Substitutions in a minibinder against a C2 domain-containing protein

The target is a C2 domain-containing protein from Euteleostomi: MADCVSKVELTVCCSDLLDKDVGSKSDPVCVLLQSTGGDKWVELGRTERVKNCSSPAFSQRLRLDYHFEAVQNLKLQVYDIDNATSDLGDDDFLGGVELTLGQIVASKTLTRPLQLKKGKPAGKGSITVRLPALRPTLPL

The starting design is an 87-residue minibinder: SEERIEKVRQALKQMADYAAENFGKLRDPASMVEPKAQEFRYYAMFVVNDELAEEGLSEEEKEALIDEVVNYFIARMYEVLEELARQ

Computed backbone of the complex, before any changes:
């Protein structure tokens, strides 16, 4: 196996996230998942929670290995977390997007509308993902 | 040294070979030639800048090497498209 694994860090922000309650904004967290095939997904990491904010700029970077030679299918999912409960349910979902890591690398900054189930728009919500730097590793 | 430059060139071409095989597994590979080539160009740029930093290459020499390996990758992707078309 070629060990051409690069470490990358993604930064994430959102705009115009749905409000879950009248008169209050969501407390968003962004969750990064990577496909393992066959509609199976593994969580790679989460951002911090940003309280009462419909346009968060998350400080916690999401870290993963980048394999140029592979297609890495990713999901970014945004949830409204109102307390320290352990589970993320459908009622907490503010929207998501599927991307490949290659798309992020090629664009360096990528903005997409957030979607609910069955492709329904998550209002005007959008997510922006940035890859500020790439540190490639090449087996020599 | 010239030896290190050649090692980097061949390593990038080997990566291009591996990536071309996975390129064929994309849902619509023909539409992805340009995006994958651009992705490889960024990857190659970082590799050349990092691994050959001390080799004294001009920016033009670096760009020539990057162009060479990107063109190699593009050719490999078209070979994969031709193979898929025969199936």
């Amino acid at each position: 196996m070629a060990d051409c694994v690069s470490k990358v860090e993604l930064t994430v922000c959102c705009s115009d996230l749905l409000d879950k309650d009248v008169g209050s904004k969501s407390d968003p967290v962004c969750v990064l998942l990577q496909s393992t095939g066959g509609d199976k997904w593994v969580e790679l990491g989460r951002t911090e929670r940003v309280k009462n904010c419909s346009s968060p700029a998350f400080s916690q970077r999401l870290r993963l290995d980048y394999h140029f030679e592979a297609v890495q299918n990713l999901k970014l999912q945004v949830y409204d977390i109102d307390n320290a409960t352990s589970d993320l349910g459908d009622d907490d979902f503010l929207g998501g997007v599927e991307l490949t890591l290659g798309q992020i690398v090629a664009s360096k900054t990528l903005t997409r509308p957030l979607q609910l189930k069955k492709g329904k728009p998550a209002g005007k919500g959008s997510i922006t993902v940035r890859l500020p730097a790439l540190r490639p590793t090449l087996p020599l | 040294s010239e030896e290190r430059i050649e090692k980097v060139r061949q390593a990038l071409k080997q990566m291009a070979d591996y990536a071309a095989e996975n390129f064929g597994k994309l849902r619509d590979p023909a539409s992805m030639v340009e995006p994958k080539a651009q992705e490889f160009r960024y990857y190659a740029m970082f590799v050349v800048n990092d691994e050959l930093a001390e080799e004294g290459l001009s920016e033009e020499e670096k760009e020539a090497l990057i162009d060479e390996v990107v063109n190699y990758f593009i050719a490999r992707m078209y070979e994969v498209l031709e193979e898929l078309a025969r199936q």

Every structure and outcome here is a computer prediction, with nothing measured in the lab.

The first mutant carries Y43→F in binder helix 2, and the complex is predicted to stay about as strong as before. The tyrosine lies against target Y66, F68 and P136. Without its hydroxyl, the ring keeps F68 and P136 but leaves Y66. The starting design remains the running best.

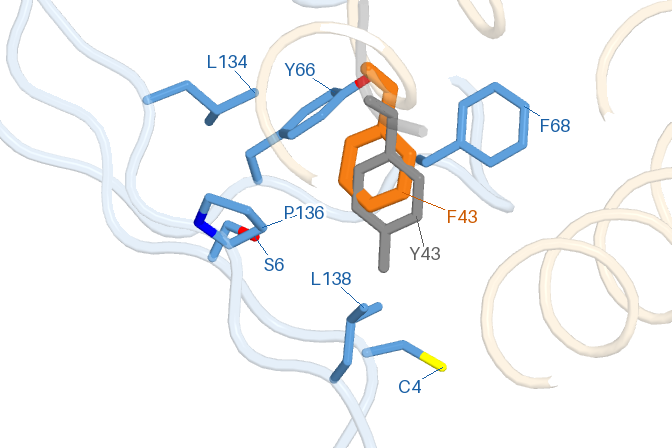
Y43→F near target Y66, F68 and P136, with the old side chain gray, the new one orange and target residues blue. The close-ups each come from a single predicted structure, whose polar contacts are dashed; the text follows the consensus of the predictions, so the two can differ.

What R4→W/F73→T does to predicted binding is reduce it. Binder R4, in helix 1, only grazes target L140, while F73, in helix 3, rests on target F68. The mutant cannot be placed reliably. Trading an aromatic ring for a small polar group may cost packing, but the two substitutions cannot be separated.

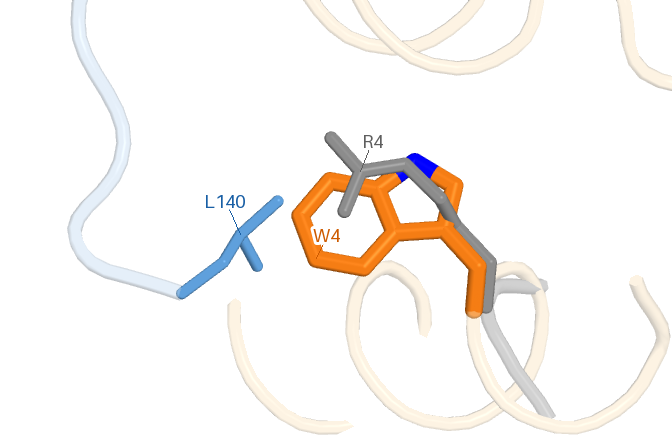
R4→W beside target L140, with the mutant laid onto the earlier pose.

As far as modelled binding goes, A19→W/P35→F is detrimental. Binder A19, in helix 1, fits against target F68 and E69, and P35, in helix 2, brushes target A106. No dependable arrangement emerges for the mutant. Tryptophan may be too large for the alanine's space, though replacing the proline could also matter.

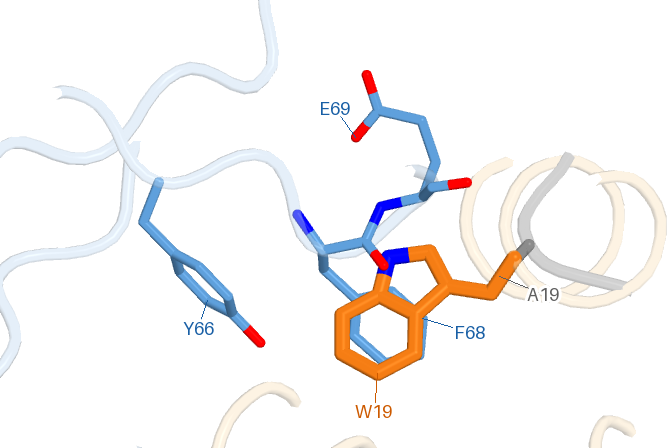
A19→W near target Y66, F68 and E69, with the mutant laid onto the earlier pose.

The effect of M15→L/D50→T on predicted binding is positive, and this mutant becomes the running best. In binder helix 1, M15 meets target C4, whereas leucine reaches both C4 and F68. In helix 2, position 50 skims target P136 before and after. Extra hydrophobic cover for F68 is a plausible cause, but removing the aspartate's charge may contribute too.

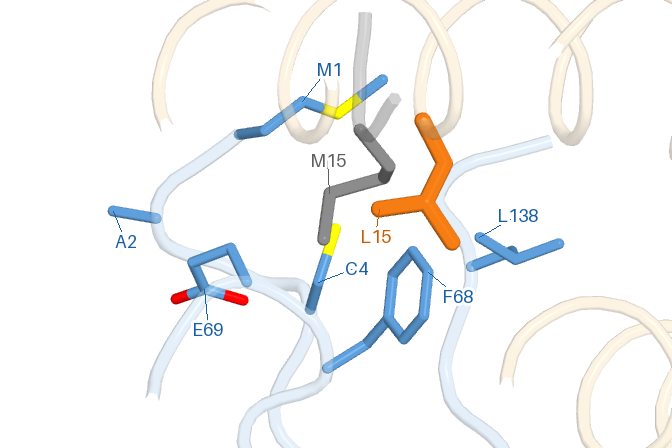
M15→L among target C4, F68, E69 and L138.

The A19→V mutant is one to drop, as it is expected to bind far worse. In the running best, the alanine sits against target F68, and with valine the binder finds no convincing placement. Since this substitution stands alone, it suggests that even a modest branched side chain is too much here.

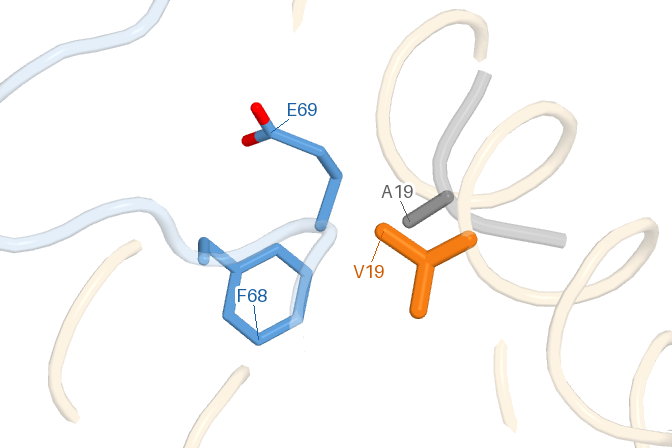
A19→V beside target F68 and E69.

With Q14→F/Y18→L, both in helix 1, the modelled complex holds about as well as before, and the running best stands. Phenylalanine settles on target M1, which the glutamine hardly reached, while leucine keeps the tyrosine's contact with target E69 but gives up M1. The gain may offset the loss. Binder L12 also leaves target L138, and binder K36 loses its packing and backbone hydrogen bond with target F68.

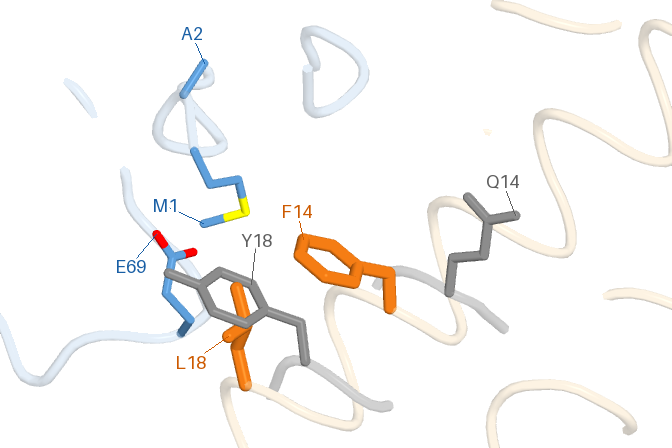
Q14→F/Y18→L near target M1, A2 and E69.

Y43→F returns, now alongside L15 and T50, and what it does to predicted binding is improve it greatly. It joins the running best. The tyrosine here hydrogen-bonds to target S6 and touches Y66, L134 and P136, whereas phenylalanine nestles against the aromatic pair Y66 and F68.

The binder shifts as well. Its L15 gains target P139, its Y18 gains target F68, and its K36 bonds to the backbone of target E69. Binder A11 and L12 leave target L138, and binder A19 eases off F68. Losing the hydroxyl may free the binder to reseat itself, but the same substitution was neutral earlier, so the benefit appears to depend on the accompanying residues.

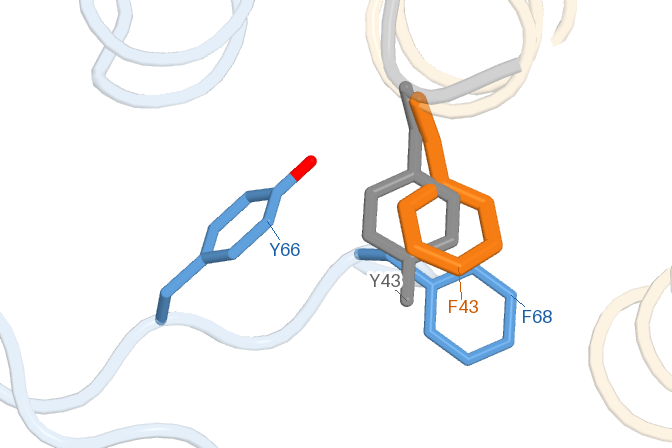
Y43→F against target Y66 and F68, with the old binder laid onto the new pose.

For computed binding, Y18→H/T50→W is detrimental. Binder Y18 covers target M1, F68 and E69, while histidine only grazes M1 and E69. Tryptophan keeps the threonine's contact with target P136 and adds K108 and A133, but binder F46 loses target L134 and R135, and binder E39 loses its packing with target T100. The new contacts apparently do not repay these losses.

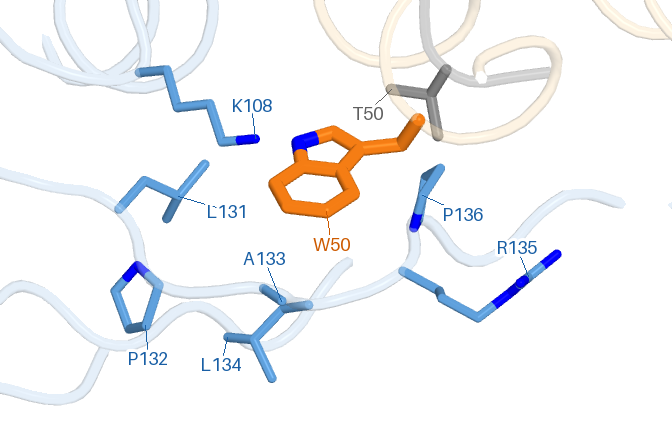
T50→W among target K108, A133, L134, R135 and P136.

The effect of T50→Q on predicted binding is strongly negative. Glutamine still lies on target P136 and even adds a hydrogen bond to its backbone. However, binder F46 parts from target R135, and binder E51 from P136. The longer side chain may unsettle its neighbors, a cost that the added bond and some new helix 1 contacts fail to cover.

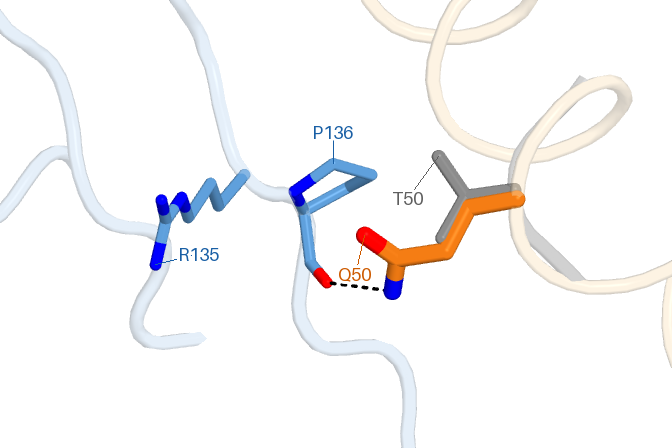
T50→Q beside target R135 and P136, with the old binder laid onto the new pose.

The F46→Y mutant is discarded, with far worse binding predicted. Binder F46, in helix 2, sits among target V105, L134, R135 and P136, and the tyrosine version has no trustworthy pose. The only difference is a hydroxyl, which probably lacks either room or a polar partner in this largely hydrophobic site.

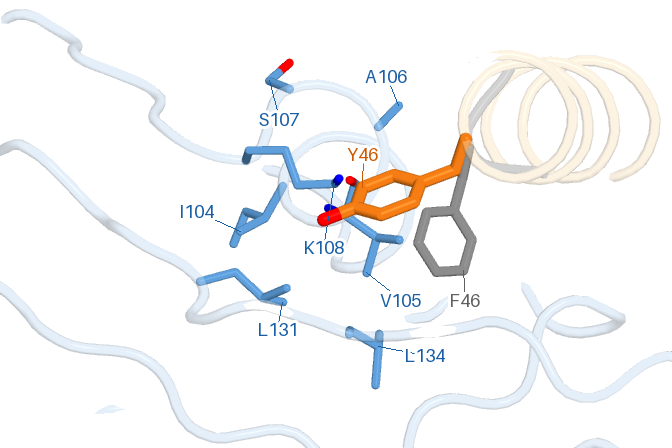
F46→Y near target V105, K108 and L134, with the mutant laid onto the earlier pose.

Owing to Q14→M/L15→I, the modelled complex weakens sharply. Binder position 14 trades a faint touch on target P139 for packing against M1, and isoleucine keeps the leucine's partners, target F68 and P139. Binder Y18 loses F68, while binder N22 gains a hydrogen bond to target E69. These modest changes do not readily explain so large a drop.

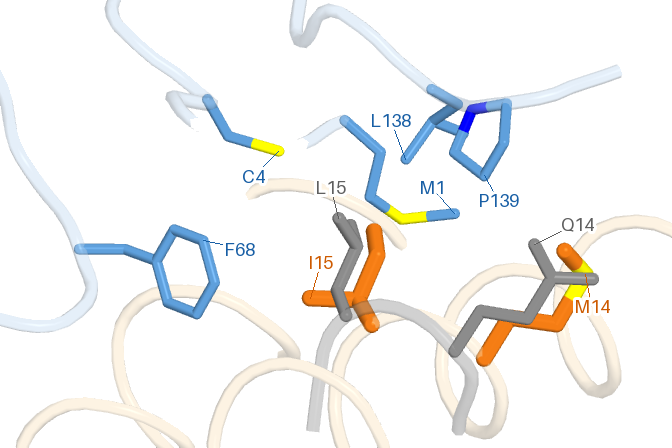
Q14→M/L15→I near target M1, F68 and P139.

What A11→Y/E39→Y does to expected binding is reduce it severely. Binder A11, in helix 1, rests on target P139. Binder E39, in helix 2, lies along target V71 and T100 and hydrogen-bonds to the latter. The mutant's placement is uncertain. Either ring could crowd the interface, and the glutamate's bond may be missed.

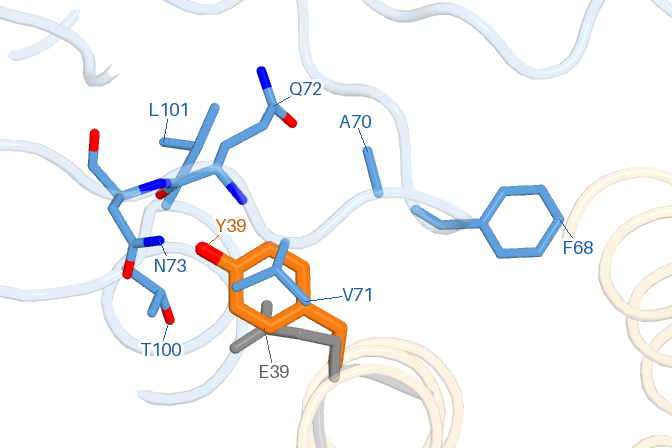
E39→Y near target V71 and T100, with the mutant laid onto the earlier pose.

As far as predicted binding goes, K36→V/F43→R, in helix 2, is detrimental. Valine touches target E69 but lacks the lysine's hydrogen bond to its backbone. Arginine keeps target Y66 and F68, reaches P139, and bonds to S6 and the backbones of P136 and T137. Meanwhile binder Y18, E39 and F46 lose packing with target F68, T100 and R135, respectively. Burying a charge may cost more than the new bonds return, though the arginine is not tested alone.

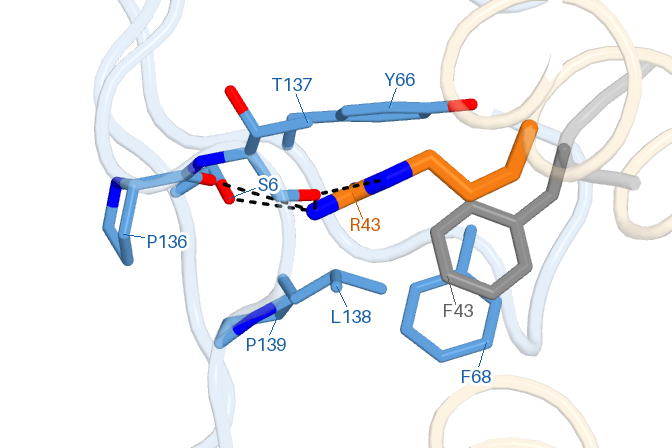
F43→R among target S6, Y66, F68, P136, T137 and P139.

The effect of F43→V/F46→Y on computed binding is strongly negative. Valine holds target F68 and picks up P136 but loses Y66, while tyrosine keeps target R135 and P136 but loses V105 and L134. The binder moves, giving up the contacts its L15, Y18 and K36 gained with Y43→F. F46→Y is very damaging by itself, so the valine's share is unknown.

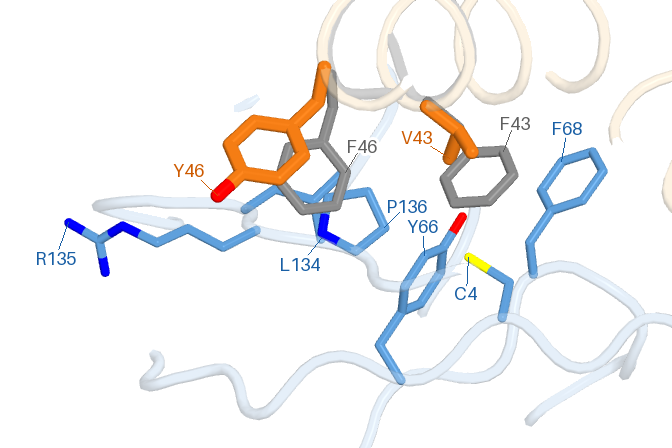
F43→V/F46→Y near target Y66, F68, L134 and P136, with the old binder laid onto the new pose.

The A19→L/M45→S mutant is set aside, as it is predicted to bind far worse. Binder A19 lies just within reach of target F68 and E69, and M45, in helix 2, leans on target A106. The mutant has no reliable pose. The result fits a size limit at position 19, although serine may also forfeit the methionine's packing.

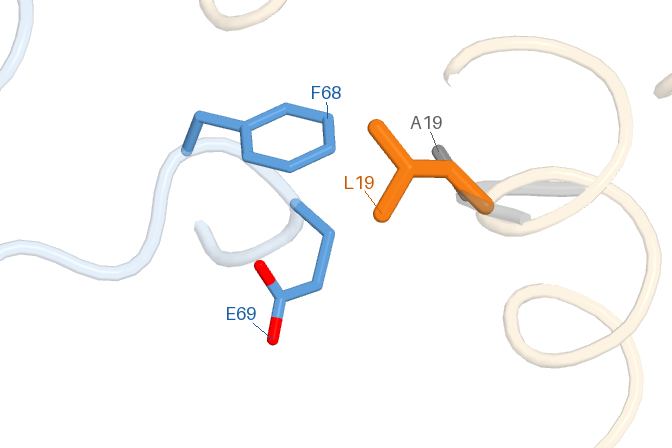
A19→L beside target F68 and E69, with the mutant laid onto the earlier pose.

Owing to K7→E/Y18→L, in helix 1, the predicted complex weakens greatly. Binder position 7 only skims target L140 with either charge. Leucine retains target E69 but loses M1 and F68, and binder F46 slips off target R135. Y18→L was tolerated earlier, perhaps because binder F14 covered M1 and Y18 had no F68 contact to lose. An effect of the charge reversal cannot be excluded.

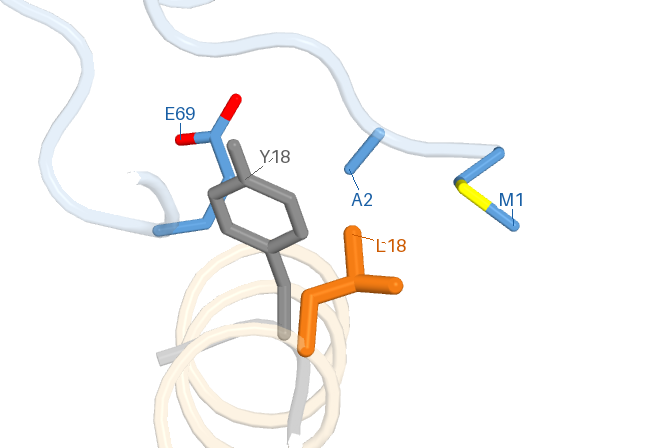
Y18→L near target M1, A2 and E69, with the old binder laid onto the new pose.

What F46→I does to modelled binding is reduce it steeply. Isoleucine reaches target L134 and P136 but not V105 or R135. The pose shifts, separating binder L15 from target P139, binder Y18 from target F68, and binder K36 from the target E69 backbone. Hydrophobicity alone seems insufficient at a site that the flat phenyl ring can span.

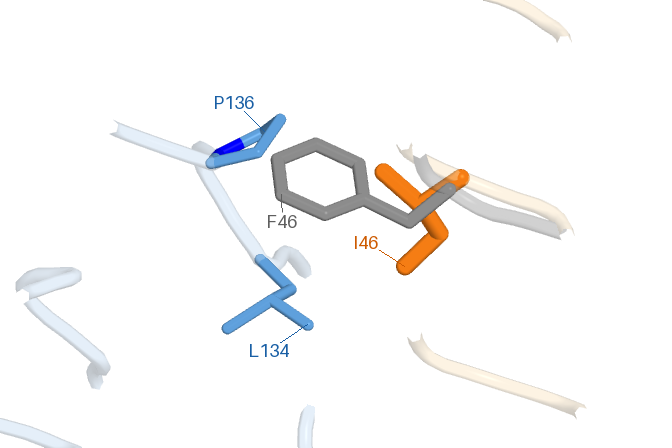
F46→I beside target L134 and P136, with the old binder laid onto the new pose.

For predicted binding, Q10→K/K36→I is beneficial, and the mutant becomes the running best. Binder position 10, in helix 1, makes no lasting target contact in either form. Isoleucine gives up the lysine's bond to the target E69 backbone and only brushes E69 and V71. Elsewhere, binder A19 settles against E69, and binder E39 gains a hydrogen bond to the backbone of target G102. The benefit may be indirect, and neither substitution can claim it alone.

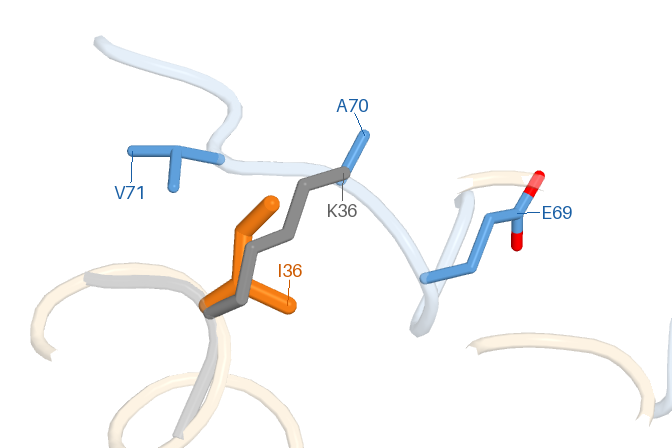
K36→I near target E69, A70 and V71.

The best design overall carries Q10→K/M15→L/K36→I/Y43→F/D50→T. It is predicted to bind far better than the start, and its interface is modelled with confidence.

Its sequence is: SEERIEKVRKALKQLADYAAENFGKLRDPASMVEPIAQEFRYFAMFVVNTELAEEGLSEEEKEALIDEVVNYFIARMYEVLEELARQ

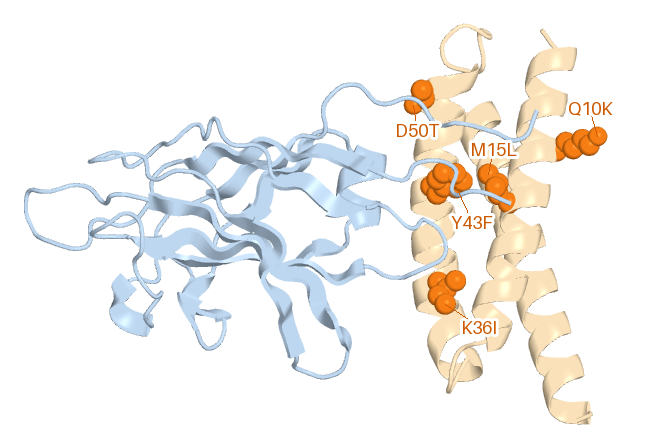
The final complex, with the target pale blue, the binder pale orange and side chains that differ from the start as orange spheres.

The predictions favor a binder that surrounds target F68 with hydrophobic side chains, here L15, Y18, F40 and F43. With L15 and T50 present, phenylalanine is preferred to tyrosine at binder position 43, where it also meets target Y66. The other main anchor is binder F46, which spans target V105, K108 and L134 through P136, and for which both tyrosine and isoleucine are poor replacements.

Around these anchors, the favored design keeps alanine at binder position 19 and a compact threonine at 50. Binder E39 hydrogen-bonds to target T100 and G102, and binder E51 forms a salt bridge with target R135. Binder Y42 and M45 cover target A106, and binder V47 rests on target P136 and L138, although none of these supporting contacts is tested in isolation.

The predictions argue against enlarging binder position 19, putting a long side chain at 50 or adding a hydroxyl at 46. Less certainly, because the evidence comes from paired substitutions, they disfavor a charge at 43 and the loss of tyrosine at 18. Extra hydrogen bonds do not appear to help when they come at the expense of the packing around target F68 and P136.